# Fitting a minibinder to ribosomal protein uL16

The binder covers a surface of the large ribosomal subunit protein uL16 from *Burkholderia mallei* where a helix lies beside strands and loops, exposing a mix of nonpolar and charged side chains.

Target sequence: MLQPKRRKYRKEQKGRNTGIATRGNAVSFGEFGLKAVGRGRLTARQIEAARRAMTRHIKRGGRIWIRIFPDKPISQKPAEVRMGNGKGNPEYYVAEIQPGKMLYEMDGVSEELAREAFRLAAAKLPLKTTFIVRQLGA

The 63-residue minibinder meets this surface mainly through two helices.

Starting sequence: EDELEELIARLMVEAWRLFKERMRRKGIDPDSEASVEAFTRYFNERLQRALENDEDLTEAFLQ

Predicted structure:
């Protein structure tokens, strides 16, 4: 039996300032970007861990920009809390990521170095990403 | 170090929340593209400057 959905307020709201970066596809701060292909949630720790991985890799120079910031609180405890030591899990924050969202940007390094740095960063993140080069009329 | 990583992760959350609160007090939509871009520029540039100058990160962002 198909279960009915809660469709009271219609499909989509068309609120457009969700900042769906999919149409921007624009690297805005640097020369290279790491763009989300998948959908997911990134914790503040994941965001910083990926930044740190890139910083360690480009160690001599270059600049990195964080394009995503965690602002959605997660306060619900998983079911296993009922059996563990009873430690409360305080709220933590995530960034909700939509496909096409620019996650990081970089410049001051070669394309080859940027690709490798982003690969290391992507390994820290729970979603698929792709490498983007800023498109200039240059 | 692990302590610095945790601090920066916390600052992302706290600085963003404080920024949005300031925007709301001014009657500015904190979720607008302009507001998000302003915070993005501010946070990245301030973090880089604070790290380069060995500044206290908590004072840099939460004061």
């Amino acid at each position: 039996m198909l279960q009915p959905k809660r469709r009271k307020y219609r499909k989509e709201q068309k609120g457009r300032n969700t900042g769906i970066a999919t149409r921007g596809n624009a690297v805005s701060f640097g020369e290279f970007g790491l763009k989300a292909v998948g959908r997911g949630r990134l914790t503040a720790r994941q965001i910083e861990a990926a930044r740190r991985a890139m910083t360690r890799h480009i160690k001599r120079g270059g600049r990195i920009w964080i394009r995503i910031f965690p602002d959605k609180p997660i306060s619900q405890k998983p079911a296993e809390v009922r059996m563990g030591n009873g430690k409360g899990n305080p709220e933590y924050y995530v960034a909700e990521i939509q496909p096409g969202k620019m996650l990081y940007e970089m410049d001051g390094v070669s394309e080859e170095l940027a690709r490798e740095a982003f690969r290391l960063a992507a390994a820290k993140l729970p979603l698929k990403t792709t490498f983007i080069v800023r498109q200039l009329g240059a | 170090e692990d302590e610095l990583e945790e601090l920066i992760a916390r600052l992302m959350v706290e600085a963003w929340r404080l920024f949005k609160e300031r925007m709301r007090r001014k009657g500015i939509d904190p979720d607008s593209e302009a507001s998000v871009e302003a915070f993005t520029r501010y946070f990245n540039e301030r973090l880089q400057r604070a790290l380069e100058n060995d500044e206290d990160l908590t004072e840099a962002f939460l004061q």

All structures and binding effects here are model predictions, and experiments might show something different. Each trial mutates the working design, the best one so far, which is initially the starting sequence. Mutations are always in the binder.

## Trial 1

Q: What happens with E1->W at the N-terminus and I8->N in helix 1?

A: The pair scores far below the working design and is dropped. N8 adds a hydrogen bond to target E48, which I8 only rests against, while position 1 trades a faint contact with target R52 for one with target R45. Losing isoleucine's nonpolar bulk may outweigh the new bond, but neither mutation is tested alone.

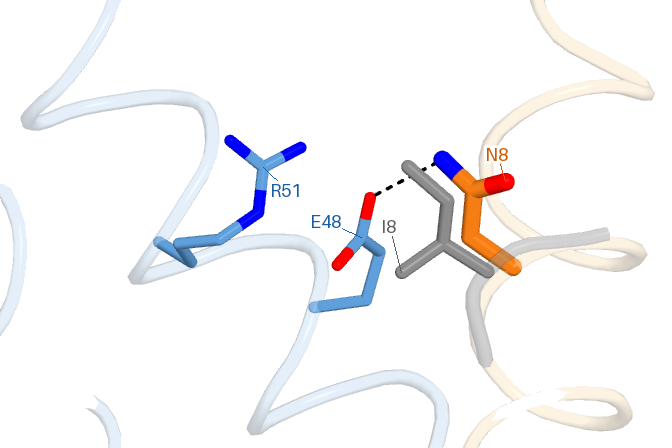
I8->N near target E48 and R51, with the old side chain gray, the new one orange and target residues blue. Only one of the repeated predictions is pictured each time, with dashes for its possible hydrogen bonds; the description keeps to bonds found in a majority of the models.

## Trial 2

Q: How does E1->Q fare together with A9->K in helix 1?

A: It comes out far behind in the prediction. Q1 has no steady partner. Binder A9 sits against target A44 and R45; lysine extends to target E48 too, and binder E6 loses its salt bridge to R45. A long, positive side chain may be unwelcome beside that arginine, though Q1 could contribute.

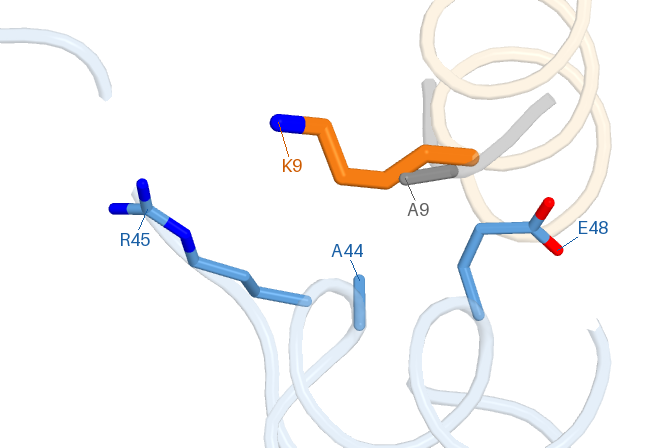
A9->K with target A44, R45 and E48.

## Trial 3

Q: What about A9->Y alone?

A: It is computed to be strongly unfavorable. Tyrosine keeps alanine's neighbors and hydrogen-bonds to target R45, but the salt bridge from binder E6 disappears again. Together with the lysine result, this suggests that position 9 has little spare room.

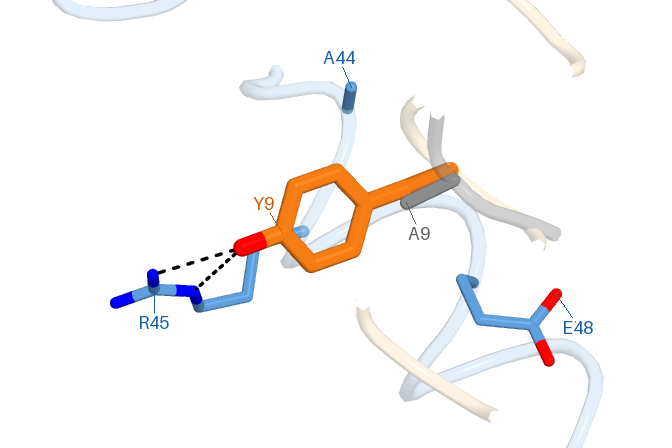
A9->Y with target A44, R45 and E48.

## Trial 4

Q: What follows from E5->D in helix 1 and T40->E in helix 2?

A: The variant scores below the working design. Binder E5 lies against target E48 and A49; D5 forms a salt bridge to target R52 but brings its negative charge close to E48. E40 retains threonine's contacts with target F29, R67 and F69 and pairs with R67's charge. Repulsion at 5, or a carboxylate among aromatic rings at 40, could outweigh the new bridges.

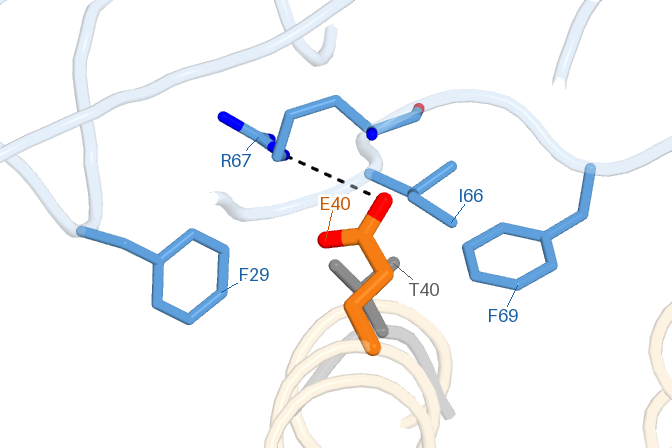
T40->E with target F29, I66, R67 and F69.

## Trial 5

Q: Does E33->Q, removing a charge from helix 2, make a difference?

A: The prediction is about level, so E33 stays. Glutamate only grazes target R23, and glutamine only grazes target K5 and E12, consistent with a peripheral position.

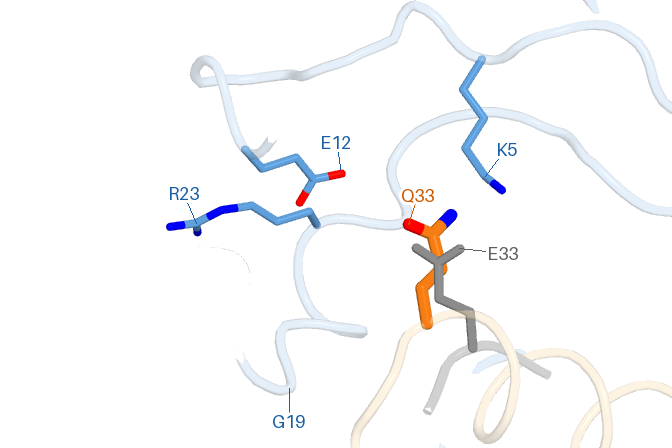
E33->Q with target K5, E12, G19 and R23.

## Trial 6

Q: What does V13->S in helix 1 do?

A: It comes out behind in the prediction. Valine nestles against target P70 and Y93. Serine still meets Y93 and hydrogen-bonds to the P70 backbone, while binder R17 loses its packing against Y93. These rings seem to prefer a nonpolar partner.

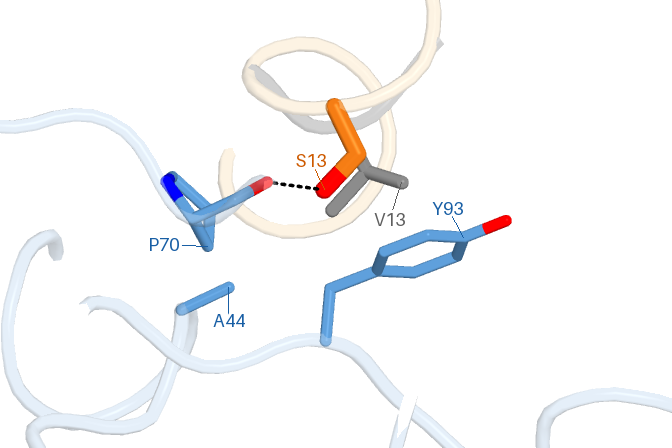
V13->S with target A44, P70 and Y93.

## Trial 7

Q: How do E6->T and M12->I, both in helix 1, compare?

A: They score about even with the working design and are not kept. T6 gives up glutamate's salt bridge to target R45. I12 preserves methionine's contacts with target I47, E48 and P70, exchanging target F69 for I66. Another hydrophobic residue may serve here, although the two effects could also cancel.

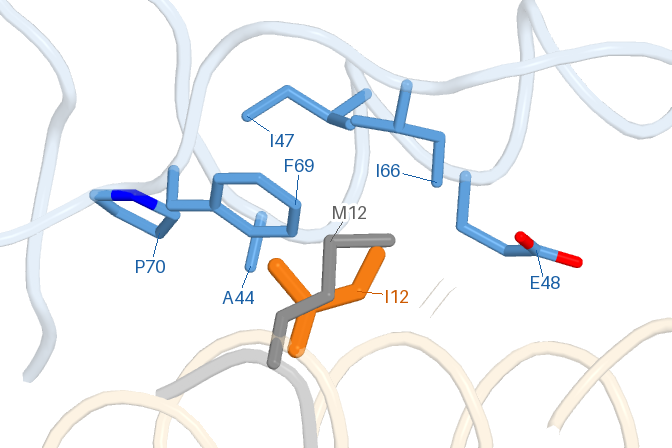
M12->I with target I47, E48, I66, F69 and P70.

## Trial 8

Q: What is the effect of L47->E in helix 2?

A: It scores far below the working design. Leucine only brushes target R51, and the mutant cannot be placed reliably on the target, so contacts do not explain the result. Possibly leucine helps hold the binder's helices together, a job that suits a charged residue poorly.

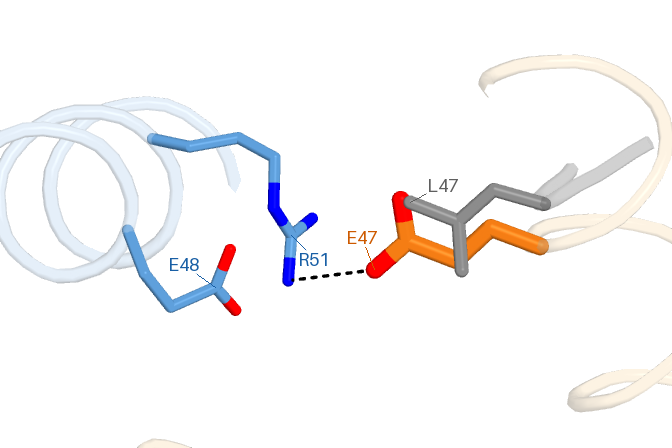
L47->E with target E48 and R51.

## Trial 9

Q: What happens when E33->D shortens the acidic side chain?

A: The prediction is essentially unchanged, and E33 remains. Aspartate turns a marginal contact with target R23 into a salt bridge, while binder E6 loses its bridge to target R45. An ion pair at the rim may add little because water competes for both charges.

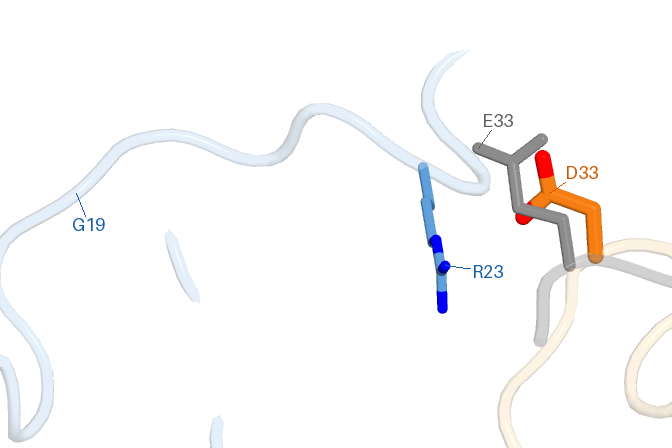
E33->D with target G19 and R23.

## Trial 10

Q: And the same shortening at the N-terminus, E1->D?

A: It scores above the working design and is carried forward. Where E1 scarcely reaches target R52, D1 makes a hydrogen bond to it involving the backbone. This may help anchor the start of helix 1.

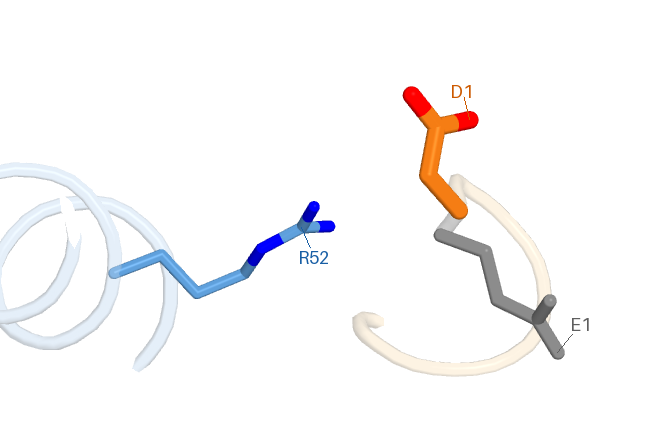
E1->D with target R52.

## Trial 11

Q: With D1 in place, what does E5->A do?

A: It comes out about even and is not adopted. In the current working design, E5 forms a salt bridge to target R45 and lies against target E48 and A49. Alanine merely skims target E48 and R52, so glutamate's contacts appear to bring little net benefit.

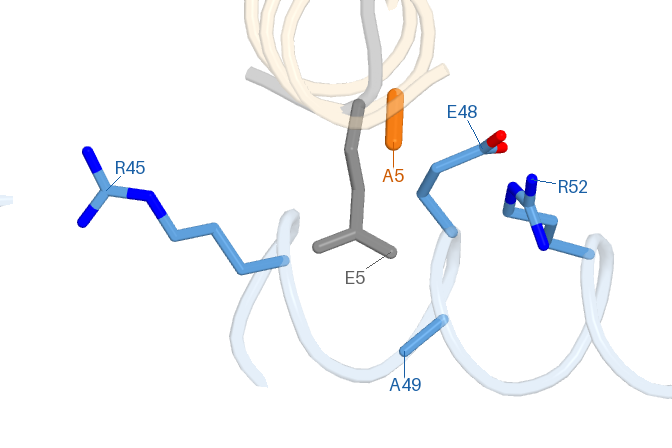
E5->A with target R45, E48, A49 and R52.

## Trial 12

Q: How does E5->S fare alongside Q48->D in helix 2?

A: The pair is computed to be favorable, and both mutations join the working design. Serine gives up the bridge to target R45 but hydrogen-bonds to target E48, replacing an acid beside an acid with a neutral donor. Binder D48 converts glutamine's hydrogen bond with target R63 into a salt bridge. Either or both could account for the gain.

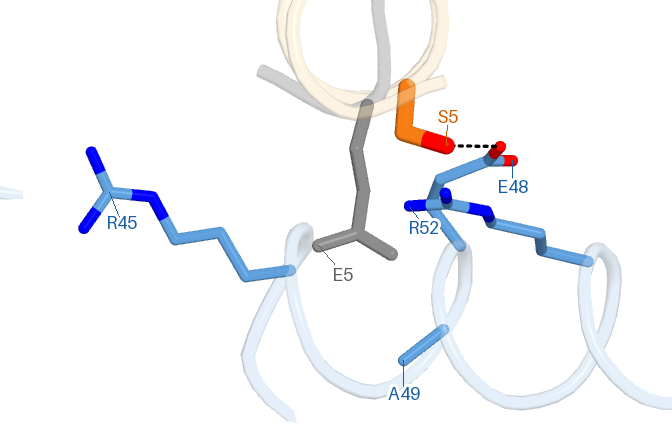
E5->S with target R45, E48, A49 and R52.

## Trial 13

Q: What comes of E37->D in helix 2?

A: It scores roughly level, so E37 stays. Both acids make only glancing contact with target F29. The bridge from binder D48 to target R63 vanishes without evident cost, hinting that it is not essential.

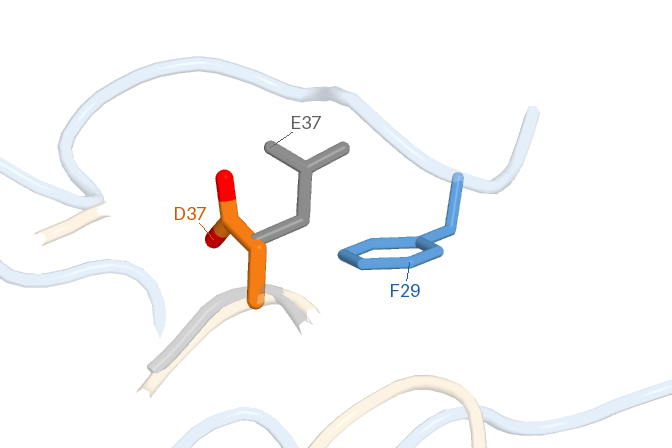
E37->D with target F29.

## Trial 14

Q: How does the design respond to V13->R?

A: The mutation is computed to be unfavorable. Arginine keeps valine's contact with target Y93 but loses target P70, and binder K20 no longer bridges to target D71. As with serine, the likely cost is the loss of a compact nonpolar fit.

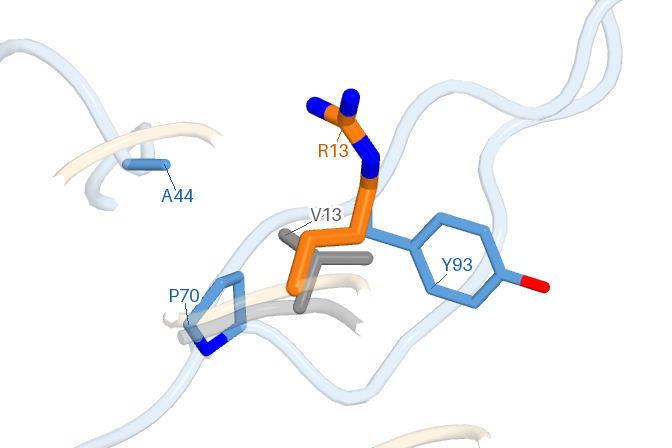
V13->R with target A44, P70 and Y93.

## Trial 15

Q: What results from combining D2->E in helix 1 with E33->Q?

A: The prediction hardly moves, and neither is kept. Binder D2 has a salt bridge to target R52 that fades to a slight contact with E2. Position 33 stays at the fringe of target R23. The contacts do not explain why the lost bridge is tolerated.

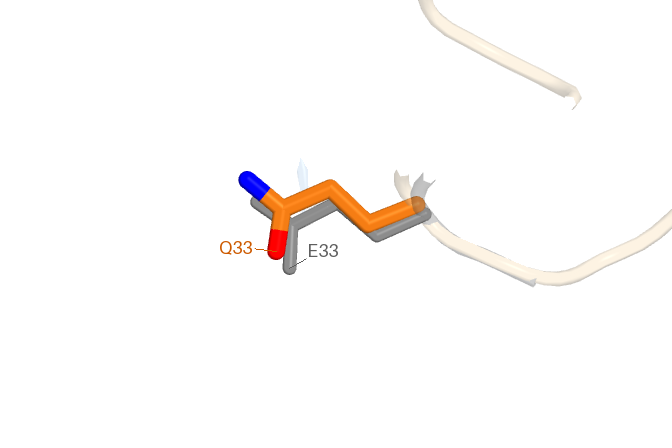
E33->Q, with no target residue near enough to be drawn.

## Trial 16

Q: What does D31->Y do in the loop between helices 1 and 2?

A: It comes out slightly ahead in the prediction and is kept. Aspartate holds a negative charge near target D71, whereas tyrosine leans against D71 and hydrogen-bonds to it, plausibly relieving repulsion. Binder W16 also gains a hydrogen bond to D71 but loses contact with target F69, which may limit the benefit.

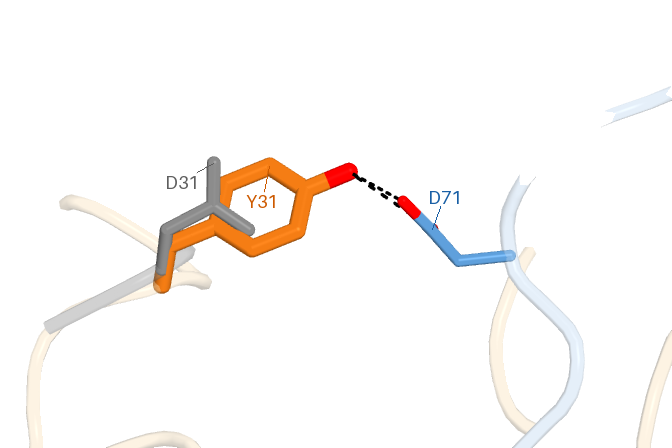
D31->Y with target D71.

## The resulting design

The best design carries E1->D, E5->S, D31->Y and Q48->D. It scores far above the start, and its interface is predicted with confidence.

Final sequence: DDELSELIARLMVEAWRLFKERMRRKGIDPYSEASVEAFTRYFNERLDRALENDEDLTEAFLQ

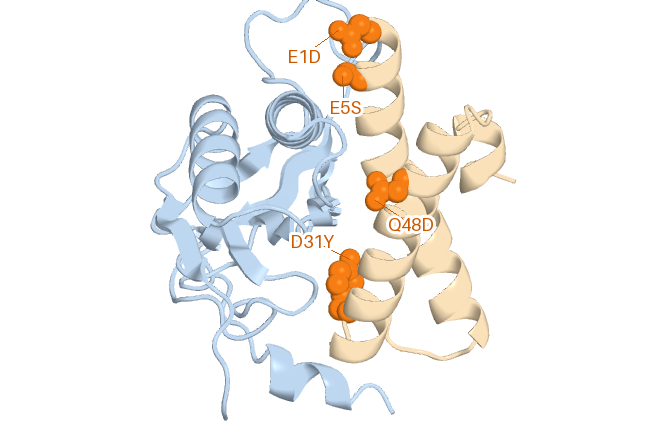
The whole final complex, with the target pale blue, the binder pale orange and side chains that differ from the start as orange spheres.

## What this target wants from a binder

The predictions favor a close, largely nonpolar fit along helix 1: a small residue at binder position 9 against target A44 and R45, a hydrophobic one at 12 against target I47 and P70, and a compact nonpolar one at 13 against target P70 and Y93. Isoleucine at 8 is probably worth keeping, though it is changed only in a pair.

On helix 2, binder F39, T40 and F43 gather around target F69, and binder N44 meets target W65 and hydrogen-bonds to the backbone of target I66. Of these, only T40 is mutated, so the case for them rests mainly on the modelled structure.

Around this core, the predictions favor aspartate at binder position 1 near target R52, and neutral hydrogen-bond donors facing the target's acids: tyrosine at 31, slightly, and serine at 5, as tested with aspartate at 48. Neither D1 nor D48 is among the binder's main contacts in the final model. Binder positions 33 and 37 tolerate the conservative changes tried.

The predictions argue against bulk at 9, polar or charged residues at 13, and an acid in place of binder L47. An added hydrogen bond or salt bridge is no guarantee of better predicted binding, especially when it replaces nonpolar packing.